User: What surface does this minibinder cover on its target, a bacterial conserved domain protein?

Target: MHLPVFDRNQGNIAKAKSLKSQAEHNLTAQLVSLRAEILEAVKNFEAARDALMIDDPGQLDAARKVRDKIRAAYELGGKPLIDVLDAQRAYRETFRLHIASRSSYWHSLYALNAAIGKQVLR

Starting binder: MTIEELRKKLEKQAAEVKKLEKEAEESDDFPKNKSALKKAINELEKTVKEIEKVIDDDDIEDAAVMFAAQDLLEKAMELAIKVEEKETAKQAA

Computed backbone of the complex, before any changes:
């Protein structure tokens, strides 16, 4: 003969149902947050990719060639040093913009891969 | 500082950049490599400004020191890009 000295099944069922409901809400919130993170990463990557496509590597090469021609002209006495310094400043600015564009592209690609990796690891 | 003192400083900085290039090729310690290159780039920028202050406009040898400084700074910046690209490539794999 089995006496139910203490029956906690109804209380345990209610607690389990509450914990399940909370877990389902937490999962939904996490999925919304993950979707938002992925969409943001895609948007940032597309912006950085588009900016990089506008950043013409030939423009950097052209600025370098202009700088080199002015350096040569200075060495031959055809241009003053100030023209060389001005050409170098223009080249360095073009170079800085090129670095920034490439860095932005690579960081956006990394952020996108990380967001995708979080989805896969779930 | 004189242009000759800056030339000697630049020679030491060139040796440091060459060392950092080798370390970047041989080591995947990206935080260390990036920090060292950032420091080297900052010091080269200061050296370029110092040369601009003392350079004689008509002295071709002074200009050569300036051109070498500018070229070394460019090399250091290119190396910094390569380090960052190598880091990203390893993370994407």
């Amino acid at each position: 003969m089995h006496l139910p000295v203490f029956d906690r099944n109804q209380g345990n069922i209610a607690k389990a149902k509450s914990l399940k409901s909370q877990a389902e809400h937490n999962l939904t919130a996490q999925l919304v947050s993950l979707r938002a993170e992925i969409l943001e990463a895609v948007k940032n990557f597309e912006a950085a990719r588009d900016a990089l496509m506008i950043d013409d590597p030939g423009q950097l090469d052209a600025a370098r060639k202009v700088r080199d021609k002015i350096r040569a002209a200075y060495e031959l006495g055809g241009k003053p040093l100030i023209d060389v310094l001005d050409a170098q400043r223009a080249y360095r600015e073009t170079f800085r913009l090129h670095i920034a564009s490439r860095s932005s592209y690579w960081h956006s690609l990394y952020a996108l891969n990380a967001a995708i990796g979080k989805q896969v690891l779930r | 500082m004189t242009i000759e003192e800056l030339r000697k400083k630049l020679e030491k900085q060139a040796a440091e950049v060459k060392k950092l290039e080798k370390e970047a090729e041989e080591s995947d310690d990206f935080p260390k490599n990036k920090s060292a290159l950032k420091k080297a780039i900052n010091e080269l920028e200061k050296t370029v400004k110092e040369i601009e202050k003392v350079i004689d406009d008509d002295d071709i040898e002074d200009a050569a020191v300036m051109f070498a400084a500018q070229d070394l700074l460019e090399k250091a910046m290119e190396l910094a890009i390569k380090v960052e690209e190598k880091e990203t490539a390893k993370q994407a794999a």

Model: It covers a long helical face, mainly with its third helix. The target offers hydrophobic patches around Y74 and L81, F95 and I99, and W106 and Y110, interspersed with arginines. All structures and outcomes here are computed, and none comes from measurement.

User: Is this binder improved by T88L?

Model: It appears so in the prediction. Binder position 88, in helix 3, rests against target W106 before and after, and leucine probably suits that broad ring better than small, polar threonine. Contacts also rearrange around binder E78. The mutation is kept.

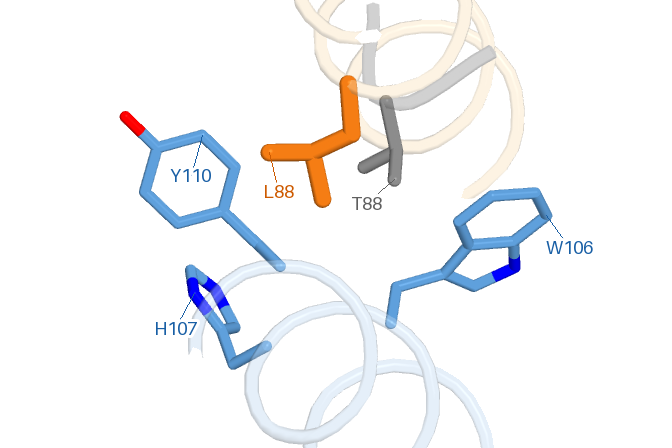
T88L is shown with the old side chain gray, the new one orange, and target W106, H107 and Y110 blue. Each close-up shows one of several predicted models, with close polar atoms joined by dashes; the description keeps to bonds found in a majority of the models.

User: If P31F/Q70E is added, would you call the result stronger or weaker?

Model: Stronger, as modelled. Binder position 70, in helix 3, trades a hydrogen bond to target R71 for a salt bridge to R92, staying against Q88. Binder position 31, in helix 2, makes no lasting contact either way. The charge pair may help, but the mutations arrive together, so neither earns sole credit. Both carry forward.

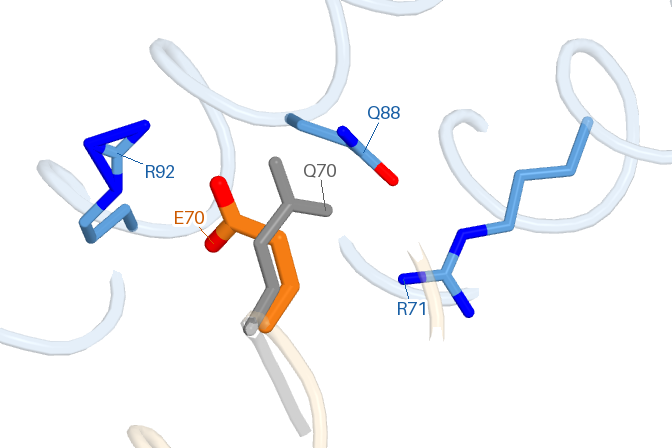
Q70E is shown with target R71, Q88 and R92.

User: If we swap in D57W, does the binder hold on any differently?

Model: Yes, its predicted hold is far weaker. This loop aspartate makes a backbone hydrogen bond with target Y74 and touches L81. Tryptophan may be too bulky there, though the variant cannot be placed reliably.

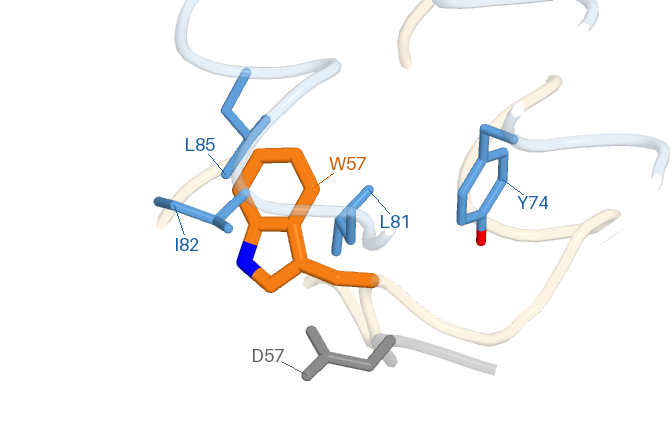
D57W is laid onto the earlier pose beside target Y74 and L81.

User: Weaker or stronger: the binder with F67L?

Model: Much weaker, by prediction. Binder F67, in helix 3, nestles among target R71, E75, V84 and Q88. Leucine probably cannot fill the space the flat ring does, but no dependable pose confirms this.

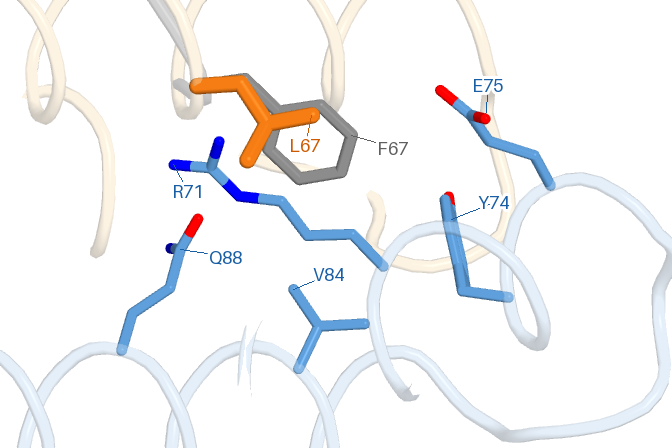
F67L is laid onto the earlier pose among target R71, Y74, E75 and V84.

User: Does D57Y improve the binder?

Model: It appears not; predicted binding worsens sharply, and the pose is uncertain. Both aromatic replacements fare badly, suggesting that this binder loop needs aspartate's small size, charge or backbone preferences.

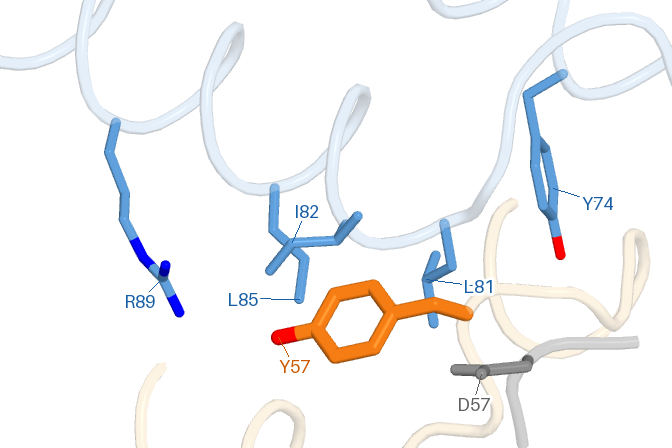
D57Y is laid onto the earlier pose near target Y74 and L81.

User: Would you call E74W/E78Y a stronger or weaker binder?

Model: Far weaker, as computed. In helix 3, binder E74 pairs with target R67 and hydrogen-bonds to Y91, while binder E78 pairs with target R102. Aromatics cannot replace those salt bridges. No trustworthy pose emerges, and each mutation's share is unknown.

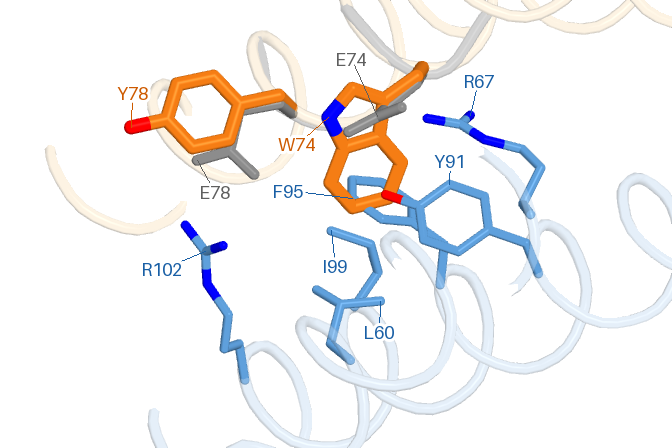
E74W/E78Y is laid onto the earlier pose by target R67, Y91, F95 and R102.

User: Does E84I change the binder's hold?

Model: Yes, it is predicted to hold on better. Binder E84, in helix 3, hydrogen-bonds to target S103 and H107; isoleucine instead lies against R102 and S103, plausibly using the arginine's hydrocarbon stem. Helix 2 also engages, with binder F30 and F31 reaching target W106, and binder K34 hydrogen-bonding to target S103. This becomes the best design so far.

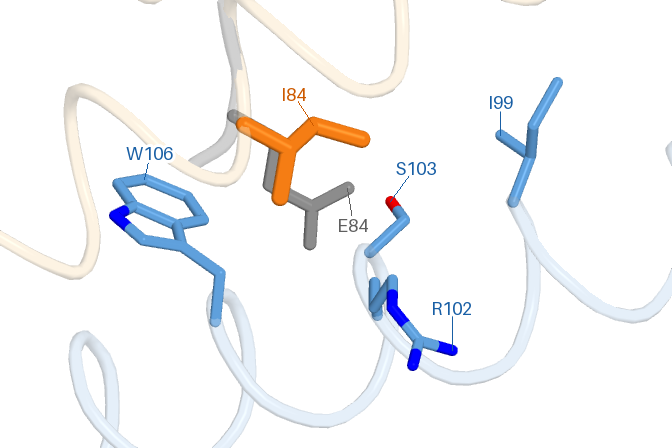
E84I is shown near target R102 and S103, with the old binder laid onto the new pose.

User: Weaker or stronger with D56S/E70I?

Model: Much weaker in the prediction, with no reliable placement. Binder D56, in the loop, has no steady partner, whereas binder E70 pairs with target R92. Losing that charge is a likely cause, though the loop mutation may contribute.

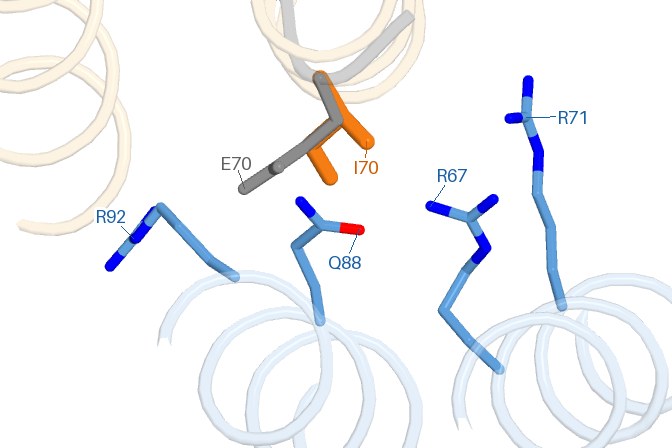
E70I is shown with target Q88 and R92.

User: Is the binder improved by F31M?

Model: It appears not; predicted binding stays about level. Binder F31 touches target W106 and Y110, while methionine keeps only W106, so the second contact seems dispensable.

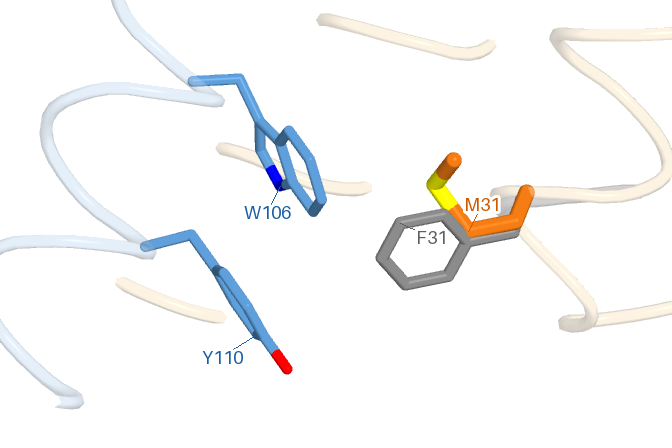
F31M is shown beside target W106 and Y110.

User: Would E78Q make it stronger or weaker?

Model: Neither; modelled binding is comparable. In the best design so far, binder E78 leans on target F95 without a salt bridge, and similarly sized glutamine does the same.

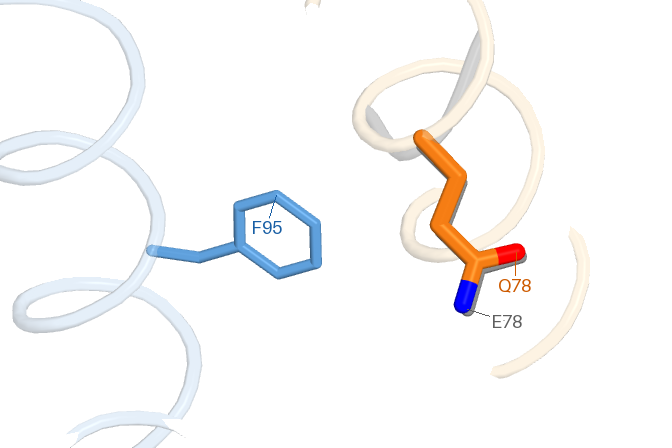
E78Q is shown beside target F95.

User: With N42D swapped in, does it hold differently?

Model: Not really, by prediction. Neither side chain at this helix 2 position makes sustained contact with the target.

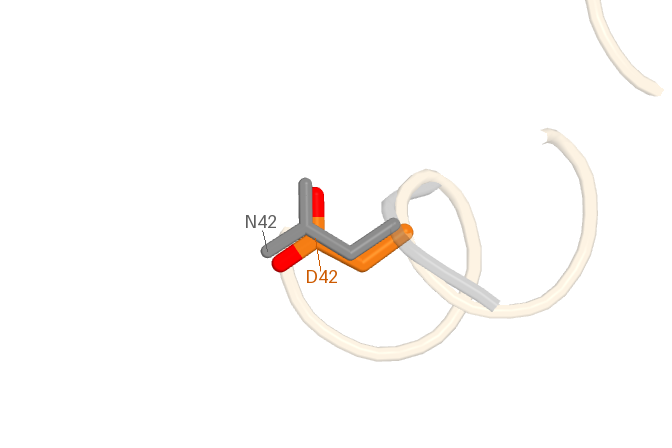
N42D is shown with no target residue close enough to draw.

User: Weaker or stronger: F31P/L88T?

Model: Neither, as computed. Restoring these starting residues removes binder position 31 from target W106 and Y110, and binder position 88 keeps target Y105 but loses W106. New contacts may compensate: binder I81 meets target R102, and binder Q91 forms a backbone hydrogen bond with target N113. The best design so far retains F31 and L88.

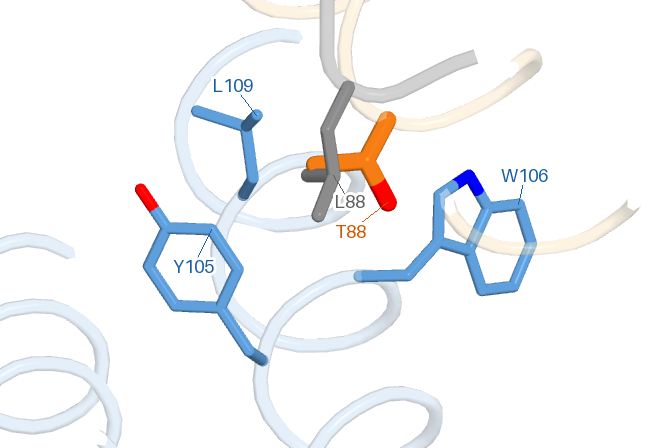
L88T is shown with target Y105, W106 and L109.

User: Is K19A an improvement?

Model: It appears not; expected binding is about the same. This position lies in binder helix 1, where neither lysine nor alanine engages the target.

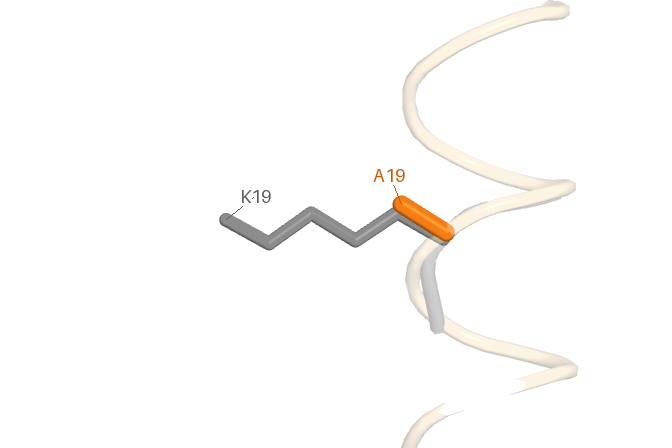
K19A is shown with no target residue within drawing range.

User: Would you call E87R/Q91N stronger or weaker?

Model: Weaker, as predicted. Near the end of helix 3, binder R87 still touches target W106 and binder N91 settles against target L109, but the pose shifts. Binder F30 and F31 leave target W106, and binder K34 exchanges target S103 for Y110. That rearrangement may explain the loss, though neither mutation is isolated.

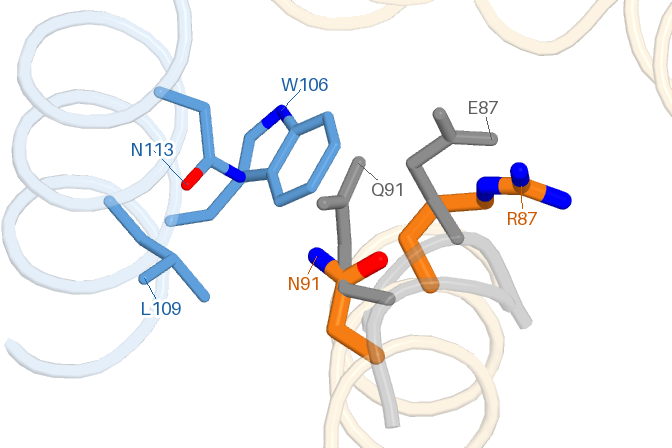
E87R/Q91N is shown with target W106, L109 and N113.

User: Does A80L alter the hold?

Model: Not really, in the model. Binder A80, in helix 3, only grazes target I99. Leucine makes fuller contact, and the contacts do not explain why no gain follows.

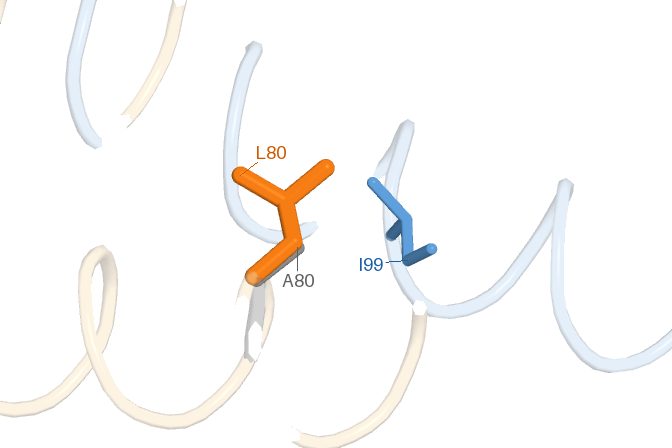
A80L is shown beside target I99.

User: Weaker or stronger with E78L?

Model: Neither, by prediction. Leucine rests on target F95 just as glutamate and glutamine do, suggesting that charge matters little at binder position 78 in this design.

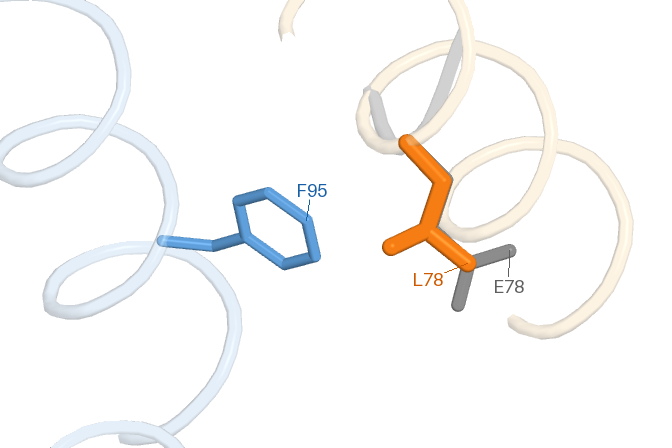
E78L is shown beside target F95.

User: Is the binder improved by M66A/F67L?

Model: It appears not; computed binding worsens. Shortening binder M66 nearly removes its contact with target L85. Binder position 67 gives up target R71, Y74, E75 and V84 for L81, and the pose moves. Both helix 3 side chains shrink, probably leaving this patch underfilled, consistent with F67L alone.

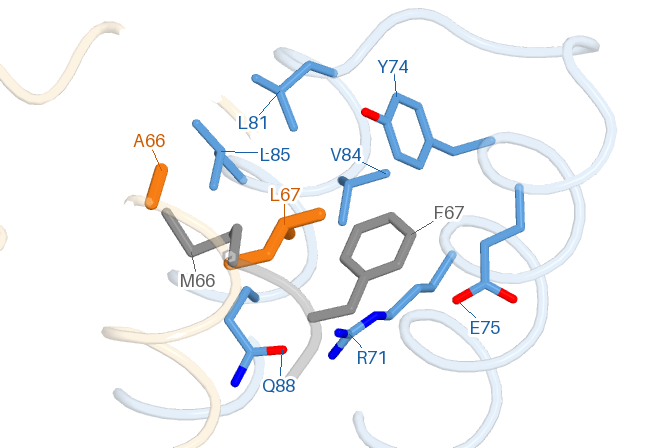
M66A/F67L is shown with target R71, Y74, L81, V84 and L85.

User: Would E70V give a stronger or weaker binder?

Model: Weaker, as modelled. Valine keeps the contact with target Q88 but loses the salt bridge to R92. Alongside the designs containing Q70E and E70I, this single mutation suggests that the negative charge matters.

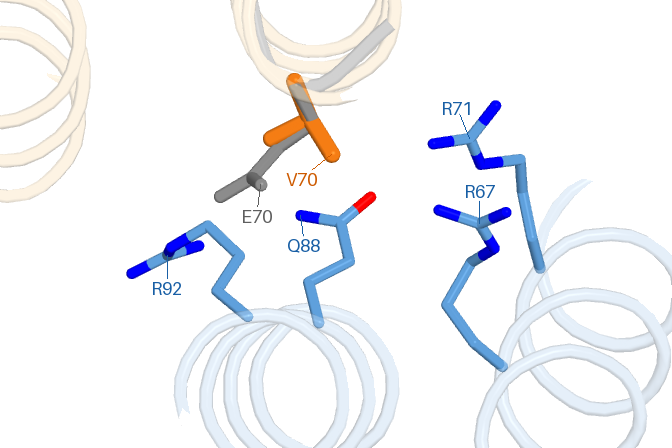
E70V is shown with target Q88 and R92.

User: If we swap in E74D, does it hold differently?

Model: Yes, its predicted hold weakens. Aspartate still pairs with target R67, but its hydrogen bond goes to Q88 instead of Y91. Binder E52 also loses its salt bridge to target R92. Since charge is unchanged, glutamate's longer reach seems important.

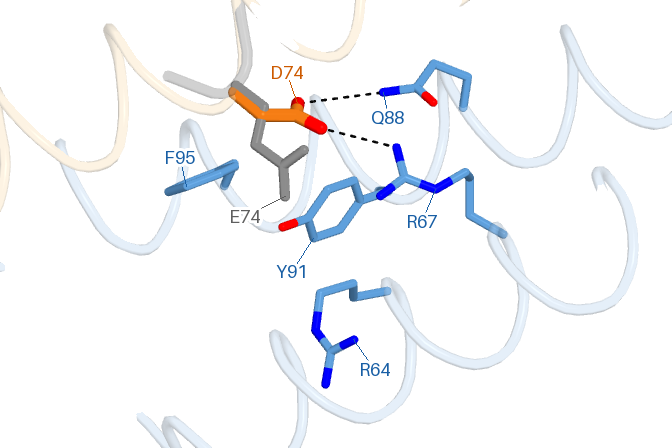
E74D is shown with target R67, Q88, Y91 and F95.

User: Which design is best overall, and what does this target want?

Model: The best carries P31F/Q70E/E84I/T88L. It is predicted to bind far better than the start, with a confidently modelled interface.

Final binder: MTIEELRKKLEKQAAEVKKLEKEAEESDDFFKNKSALKKAINELEKTVKEIEKVIDDDDIEDAAVMFAAEDLLEKAMELAIKVIEKELAKQAA

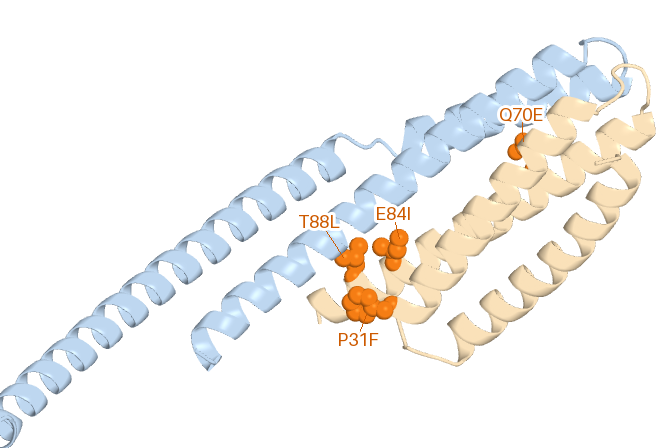
The final complex is shown with the target pale blue, the binder pale orange and the mutated side chains as orange spheres.

The predictions favor a long helix combining hydrophobic packing with well-placed acids. They prefer binder F67 against target R71, Y74 and V84, binder E70 paired with target R92, and binder E74 reaching target R67 and Y91. Farther along, binder M77 and I81 cover the area around target I99, and isoleucine is favored at binder position 84, against target R102 and S103. Binder F30, F31 and L88 surround target W106, although the last two can revert together at little predicted cost.

Binder positions 19, 42, 78 and 80 tolerate the single mutations tried. The predictions argue against aromatics at binder position 57, leucine at 67, uncharged hydrophobic residues at 70 and a shorter acid at 74, as well as the pairs E74W/E78Y and E87R/Q91N.